Point mutations in a nanobody against a DUF4468 protein

The target is a DUF4468 domain-containing protein from Gammaproteobacteria. Its site is largely helical, with contributions from loops and strands, and mixes aromatic, aliphatic and charged side chains.

Target sequence: MHKLVGALLLVSLIMACSTSTEFGSQFGDTEKLQAAEALIDAFYSFDAKELESKLATASSSISSLVYYQGWAEGGNYKIVERKPCQFSESNVVRCPITVEDDPMLALGIDFNVTDTFEISFRDDKIASVKTSSNDMQIYYDARDWVMKEMPDLIAQPCQGFFDGGPTPGACAKAMAEGYARFSAAVNK

Starting nanobody sequence: EVQLLESGGGEVQPGGSLRLSCAASGSAFSSYWMSWYRQAPGKQREWVSTISTSGRTSYAESVKGRFTISRDNAKNTLYLQMSSLRAEDTAVYYCARFELVESRYAKFIIYWGQGTLVTVKP

Co-folded model of the target and the binder:
């Protein structure tokens, strides 16, 4: 009985350290990747309530993502490639989604943009979401040109969201028309 | 903080004219897309007219041919010349400054003036 107590203490310390390290790391990581994948599913469902439900712990990101979801719906975003979400840091997951969209198609460029969702976790819950894109500079040149040259096309459809109207989708449709006008202008 | 101040509202008879002004603070006035909005009692705020940074204009259908938007970048001032006024034009008129957020989607932040009342007598 007494010799076994000394050996059990050493085994307990080794087992406790080994168990806590493996279990905590693997278990938390799988759930974070699943939550990230569910967020991407909710975004491309084009249901604002579904997206908001996935952002319940990330309230600071709701307004921006709901706006972008409306833009993506009105711009007829279609997934052409979806890579699995992966950790870039211990609590940061990145989800690259390659899409075809009406604004980019209107430019007449053979290029599908990759939107990357960067999902930050705190206490095993989504704390914030940021997006980035690999847009070509011509996309922003076209946007600036439409803003400068075509106010009658976009002034009304791009004004409503902050005045209580849901206009991100209508704005995206009008901007795609404007981008087609830009492409025609620069191609002479 | 106050950056837009409208003036020139008042009472007018049907068929009359008014000129609204909006004094904007700051040296970057020429870099902003500027608009007029109006809100009649019990109604939602509605877009009236917009002028771009290059001076191109657009108008709501209800005011085309009667209202003229213009800007004086040297004086940091936006104008709305209103003519052939109707009772339906009675509203508080707001100056608005549009600021584009740099993003893939065209997201605007809108800064509002305090408003100036225009009353067209029945």
């Amino acid at each position: 009985m007494h010799k076994l107590v000394g050996a059990l203490l050493l085994v307990s310390l080794i087992m406790a350290c080994s168990t806590s390290t493996e279990f905590g790391s693997q278990f938390g990581d799988t759930e974070k990747l699943q939550a990230a994948e569910a967020l991407i599913d909710a975004f491309y469902s084009f249901d604002a309530k579904e997206l908001e439900s996935k952002l319940a712990t990330a309230s600071s990101s709701i307004s921006s993502l709901v706006y972008y979801q409306g833009w993506a719906e009105g711009g007829n975003y279609k997934i052409v490639e979806r890579k699995p979400c992966q950790f870039s840091e211990s609590n940061v997951v990145r989800c690259p989604i390659t899409v075809e969209d009406d604004p980019m198609l209107a430019l007449g460029i053979d290029f599908n943009v990759t939107d990357t969702f960067e999902i930050s976790f705190r206490d095993d819950k989504i704390a914030s979401v940021k997006t980035s894109s690999n847009d070509m500079q011509i996309y922003y040149d076209a946007r600036d040109w439409v803003m400068k040259e075509m106010p009658d096309l976009i002034a009304q459809p791009c004004q409503g969201f902050f005045d209580g109207g849901p206009t991100p989708g209508a704005c995206a449709k009008a901007m795609a028309e404007g981008y087609a006008r830009f492409s025609a202008a620069v191609n002479k | 903080e106050v950056q837009l101040l409208e003036s020139g509202g008042g009472e007018v008879q049907p068929g009359g004219s008014l000129r609204l002004s909006c004094a904007a603070s700051g040296s970057a006035f020429s870099s902003y897309w500027m608009s007029w909005y109006r809100q009649a009692p019990g109604k939602q705020r509605e877009w009236v007219s917009t002028i771009s940074t290059s001076g191109r204009t657009s108008y709501a259908e209800s005011v085309k041919g009667r209202f003229t938007i213009s800007r004086d970048n040297a004086k940091n001032t936006l104008y709305l010349q209103m003519s052939s006024l109707r009772a339906e034009d009675t509203a508080v008129y707001y100056c608005a400054r549009f600021e584009l957020v740099e993003s893939r989607y065209a997201k605007f932040i809108i800064y509002w003036g305090q408003g100036t009342l225009v009353t067209v007598k029945p």

All structures and binding changes here come from a computer model's assessment of each interface, not from measurement. Residues are numbered sequentially along each chain, not by an antibody scheme. Each mutation is made in the nanobody and judged against the current lead, initially the starting design.

1. What does Ile109→Asn do in CDR3? It is predicted to impair binding. Isoleucine only grazes target Phe162, and asparagine makes no lasting contact. Binder Ala106 also loses its packing against target Met175, so Ile109 may help position the loop.

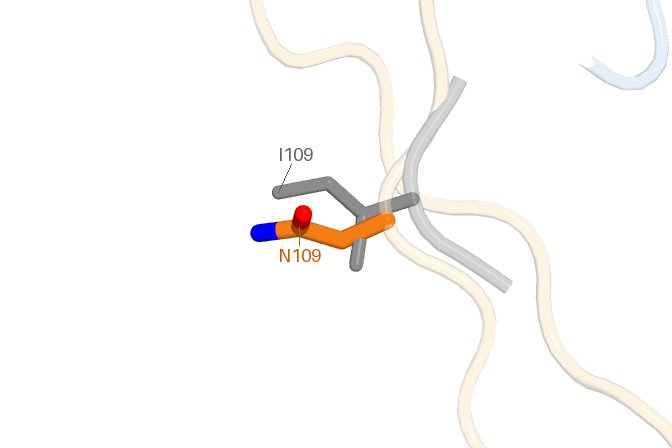
Ile109→Asn, with the old side chain gray and the new one orange; target residues, blue in close-ups, are too distant to appear here. These views use one predicted model apiece and draw its polar contacts as dashes; the discussion ignores those that don't recur across predictions.

2. How does Ser54→Glu fare in CDR2? The mutant is predicted to bind more weakly. Serine rests against target Lys148 and hydrogen-bonds to its backbone. The mutant cannot be placed reliably, so repulsion from nearby target Glu149 is only a possible explanation.

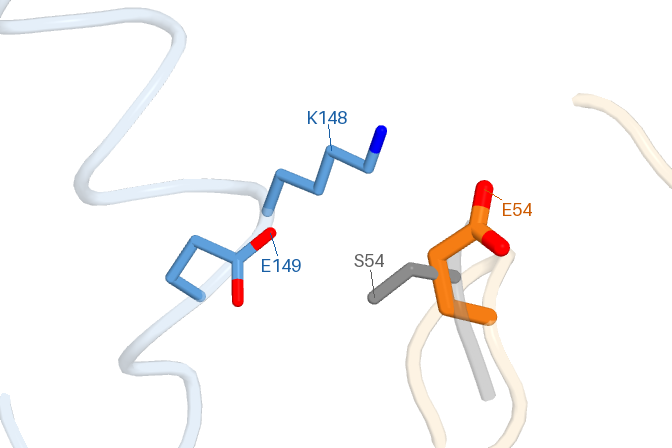
Ser54→Glu beside target Lys148 and Glu149.

3. What happens next door with Thr53→Glu? This mutation is computed to be unfavorable. Threonine just brushes target Lys148, and the mutant's pose is uncertain, so the contacts do not explain the loss.

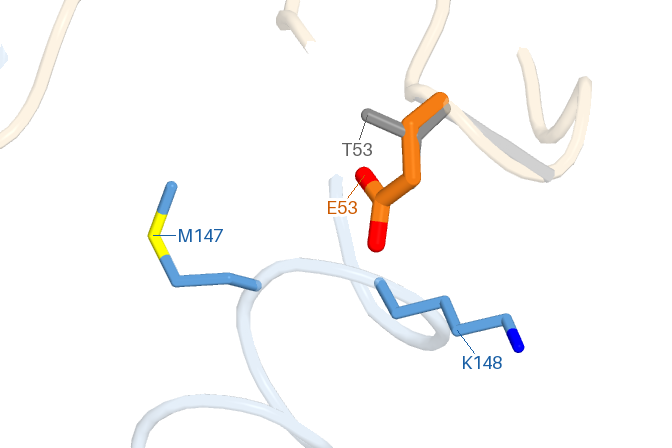
Thr53→Glu laid onto the earlier design's pose, with target Met147 and Lys148.

4. What follows from Tyr105→Phe in CDR3? Binding is predicted to be worse. Tyrosine lies against target Tyr67, Tyr68 and Trp71 and hydrogen-bonds to target Ser64. Phenylalanine keeps the ring but lacks the hydroxyl, which suggests that this group matters, although no dependable pose shows how.

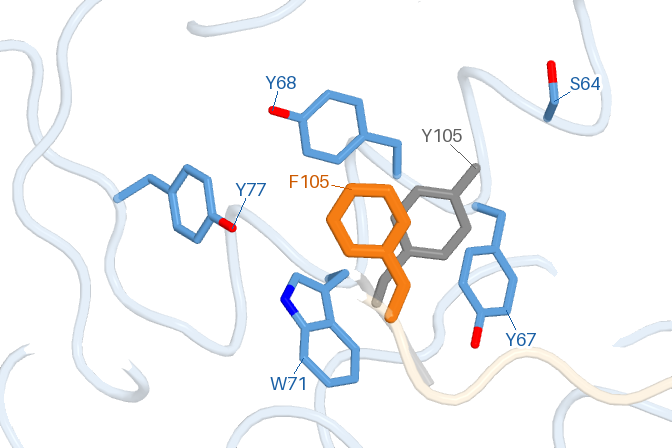
Tyr105→Phe with target Ser64, Tyr67, Tyr68 and Trp71.

5. How does Ala106→Val affect the CDR3 interface? The mutant is predicted to bind far more tightly and becomes the current lead. Valine keeps alanine's backbone hydrogen bond to target Tyr67 and its contacts with target Trp71 and Met175, while also reaching target Arg143, Cys158 and Cys171. Its extra methyl groups probably occupy a largely nonpolar space that alanine underfills. Elsewhere, binder Trp112 gains contact with target Phe162.

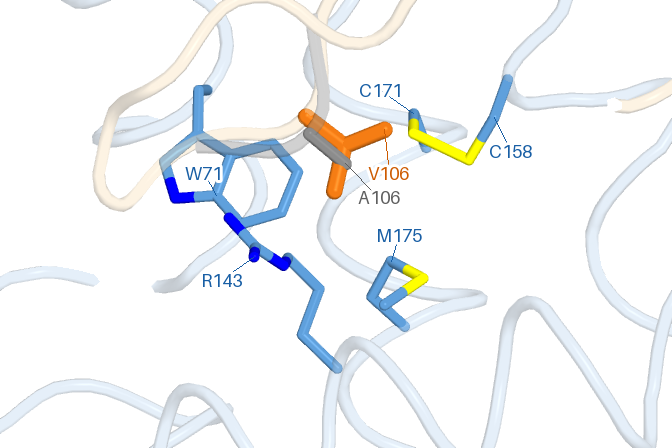
Ala106→Val among target Trp71, Arg143, Cys158, Cys171 and Met175.

6. What is the effect of Ser58→Ala in CDR2? It is predicted to improve binding, and it joins Val106 in the current lead. Both side chains sit against target Pro151 and Asp152, so no new contact accounts for the gain. Alanine may avoid the cost of partly burying a hydroxyl that has no hydrogen-bond partner on the target.

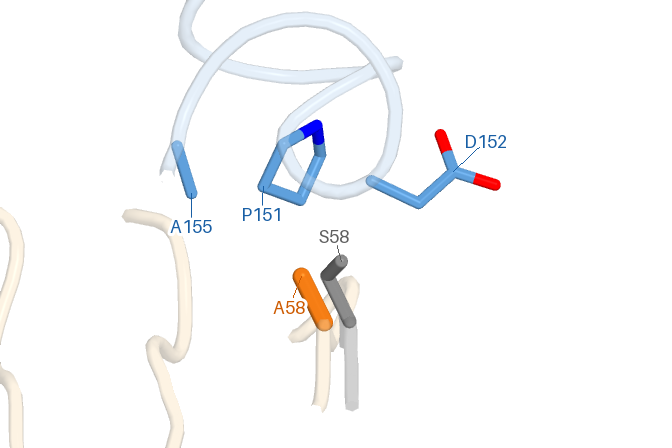
Ser58→Ala with target Pro151, Asp152 and Ala155.

7. Does Ala28→Thr in CDR1 alter binding? Predicted binding is about the same, and the current lead keeps alanine. Neither residue has a persistent contact with the target, which fits a position outside the interface.

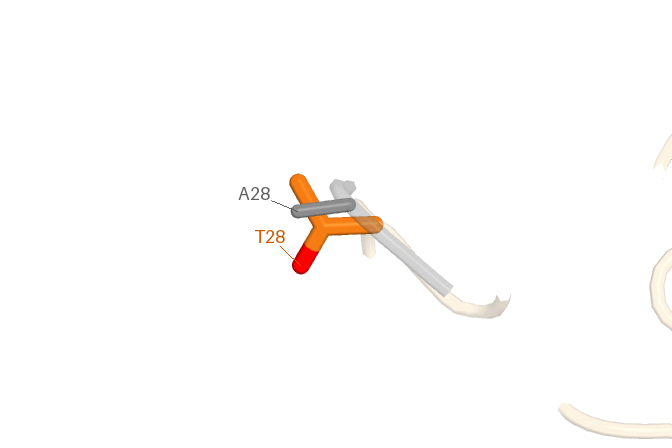
Ala28→Thr, with no target residue near enough to draw.

8. What comes of Ser103→Gly in CDR3? The mutation is computed to be favorable and is carried forward. Both residues only skim target Tyr140 and Arg143, so the contacts offer no explanation. Glycine allows backbone angles that are costly for other residues and might let the loop settle with less strain.

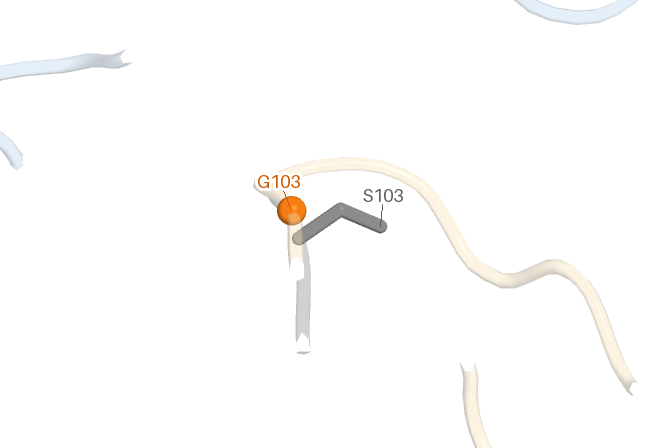
Ser103→Gly, with no target residue within drawing range.

9. How does Arg104→Leu in CDR3 compare with the current lead? It is predicted to bind far more weakly. On the target, arginine forms salt bridges with Asp101 and Asp135, hydrogen-bonds to Tyr77, and lies against Tyr68, Val113, Asp135 and Tyr139. Leucine retains a backbone hydrogen bond to target Tyr139 and touches target Tyr68 and Ser133, but it cannot pair with the acids. A new contact between binder Trp112 and target Asp163 apparently fails to compensate.

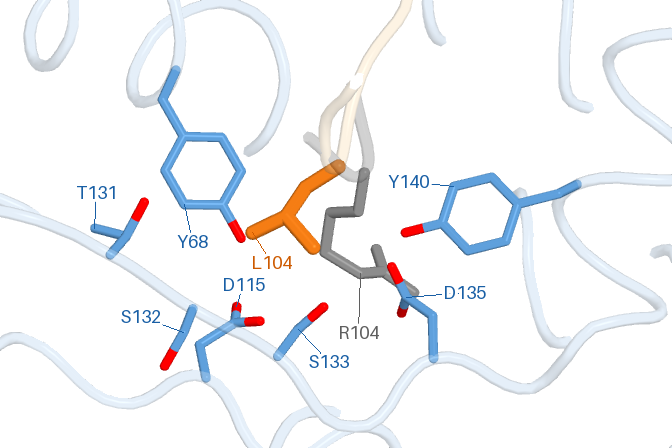
Arg104→Leu with target residues including Tyr68, Ser133 and Asp135.

10. What if Ser54→Gly removes a CDR2 side chain? Binding is predicted to stay about level, and serine remains. Glycine loses the hydrogen bond to the backbone of target Lys148 and hardly reaches that residue, suggesting that the bond adds little net benefit.

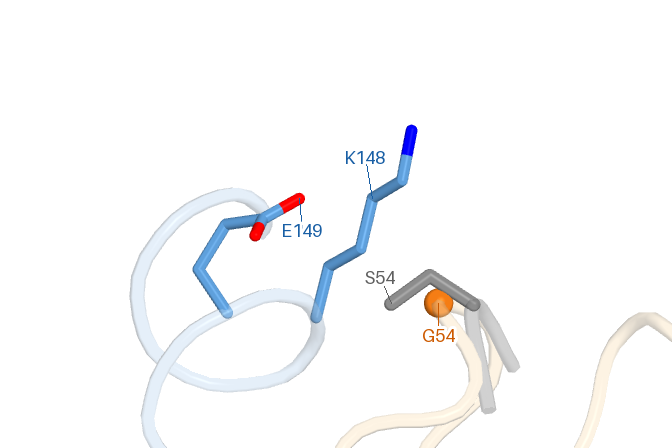
Ser54→Gly near target Lys148 and Glu149.

11. And what about Ser54→Ala? It is computed to be roughly neutral, leaving the current lead unchanged. Alanine still leans on target Lys148 but lacks the hydrogen bond, further evidence that the serine hydroxyl is dispensable.

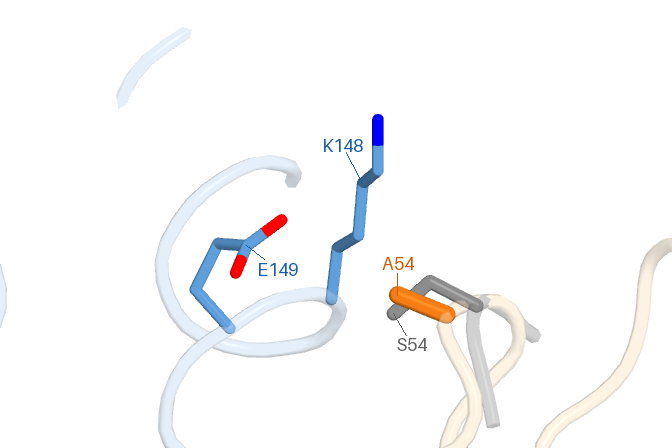
Ser54→Ala alongside target Lys148 and Glu149.

12. Where does Ser54→Asp rank? The mutant is predicted to bind worse. Aspartate stays against target Lys148 and trades the backbone hydrogen bond for a salt bridge, but it brings negative charge close to target Glu149. Since both acids fare poorly here while glycine and alanine are tolerated, repulsion is a likelier cause than the missing hydrogen bond.

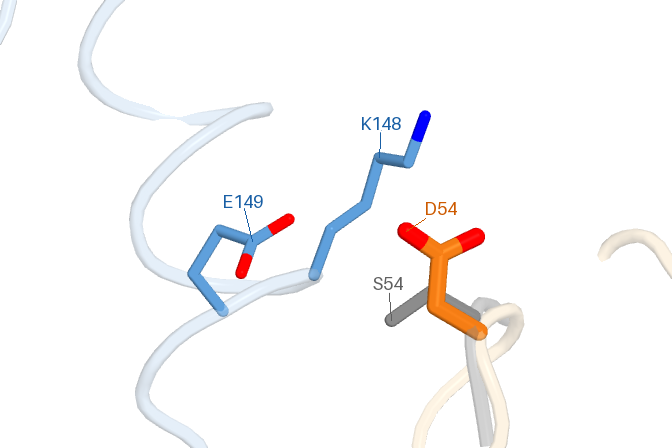
Ser54→Asp with target Lys148 and Glu149.

13. What does an aromatic ring do in Arg104→Tyr? It is predicted to impair binding severely. Tyrosine holds no stable contact in place of arginine's network, and the nanobody shifts on the target. Binder Trp33 loses its hydrogen bond to the backbone of target Met147 and its contact with target Pro151, while binder Val106 parts from target Arg143. Arginine thus appears to help anchor the whole pose.

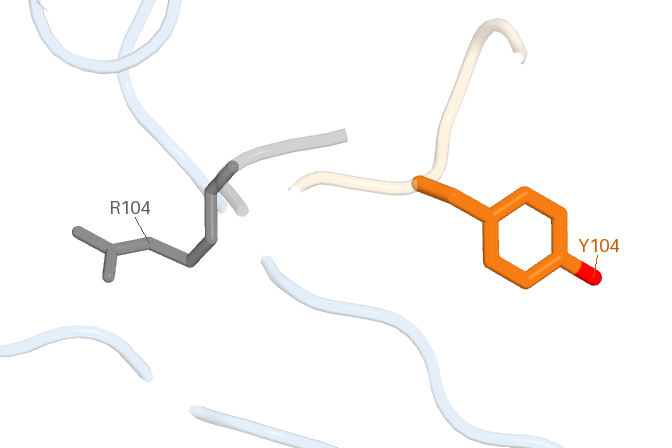
Arg104→Tyr, with the old binder laid onto the new pose and no target residue close enough to draw.

14. How does a branched side chain fare in Arg104→Val? The change is computed to be strongly unfavorable. Valine touches target Tyr68 and Asp135 and preserves the backbone hydrogen bond to target Tyr139, but the salt bridges and the bond to target Tyr77 disappear. Leucine, tyrosine and valine differ in shape yet all lack positive charge, the likely common cause.

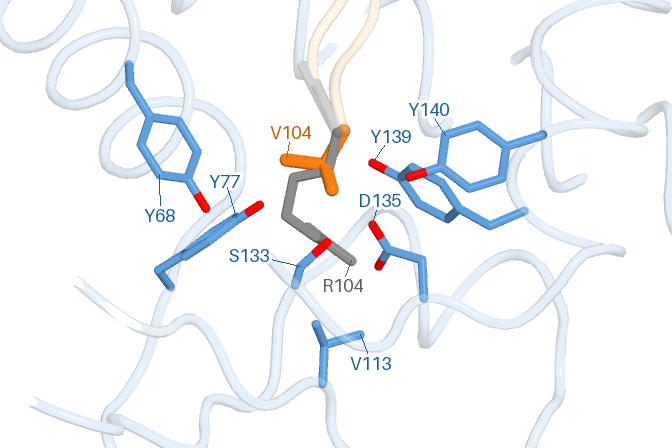
Arg104→Val with target residues including Tyr68, Tyr77, Asp135 and Tyr139.

15. What results from Ala58→Ile in CDR2? The mutant is predicted to bind far worse. Like alanine, isoleucine contacts target Pro151 and Asp152. However, binder Trp47 leaves target Ala155 and Gln156, and binder Trp33 loses its hydrogen bond to the backbone of target Met147. New contacts form, from binder Trp47 to target Phe161 and from binder Phe108 to target Gln159, but the added bulk seems to disturb the surrounding fit.

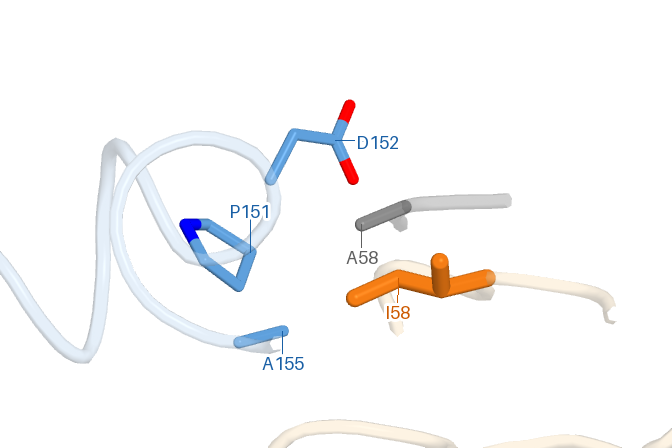
Ala58→Ile beside target Pro151, Asp152 and Ala155.

16. What does the charge reversal Lys107→Glu do in CDR3? It leaves predicted binding essentially unchanged, so lysine stays. Either side chain rests against target Tyr67, suggesting that this contact depends little on the sign of the charge.

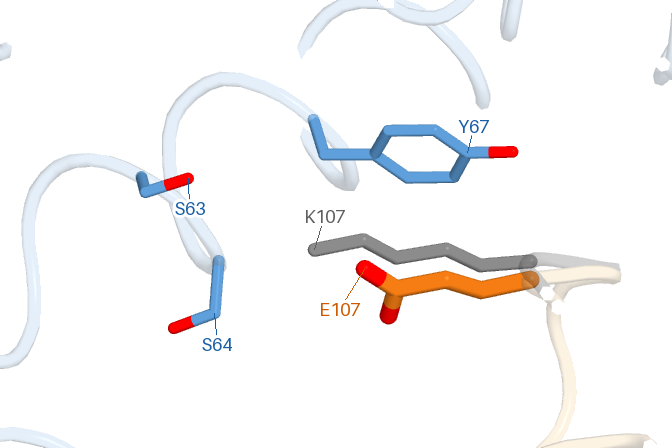
Lys107→Glu with target Ser63, Ser64 and Tyr67.

The best design of the series carries Ser58→Ala/Ser103→Gly/Ala106→Val and is predicted to bind far more tightly than the start, with a confidently modelled interface.

Final sequence: EVQLLESGGGEVQPGGSLRLSCAASGSAFSSYWMSWYRQAPGKQREWVSTISTSGRTAYAESVKGRFTISRDNAKNTLYLQMSSLRAEDTAVYYCARFELVEGRYVKFIIYWGQGTLVTVKP

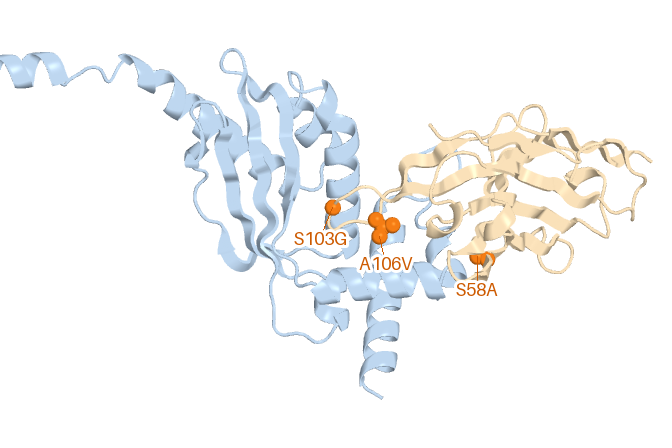
The final complex, with the target pale blue, the nanobody pale orange and the side chains that differ from the start as orange spheres.

The predictions favor a binder anchored through CDR3. They call for Arg104 to pair with target Asp101 and Asp135, and for valine over alanine at 106, beside target Trp71, Cys158, Cys171 and Met175. Tyrosine is preferred to phenylalanine at binder position 105, though its hydrogen bond to target Ser64 is absent from the final model, and glycine is preferred to serine at 103.

In CDR2, the predictions favor alanine at 58 and a small, uncharged residue at 54. Binder Trp33 and Trp47 supply broad packing, and binder Arg56 forms a salt bridge with target Glu149, but no mutant tests them directly. Binder positions 28 and 107 tolerate the changes tried. The predictions argue most strongly against uncharged replacements for Arg104 and bulk at 58, and also against acids at 54, glutamate at 53 and asparagine at 109.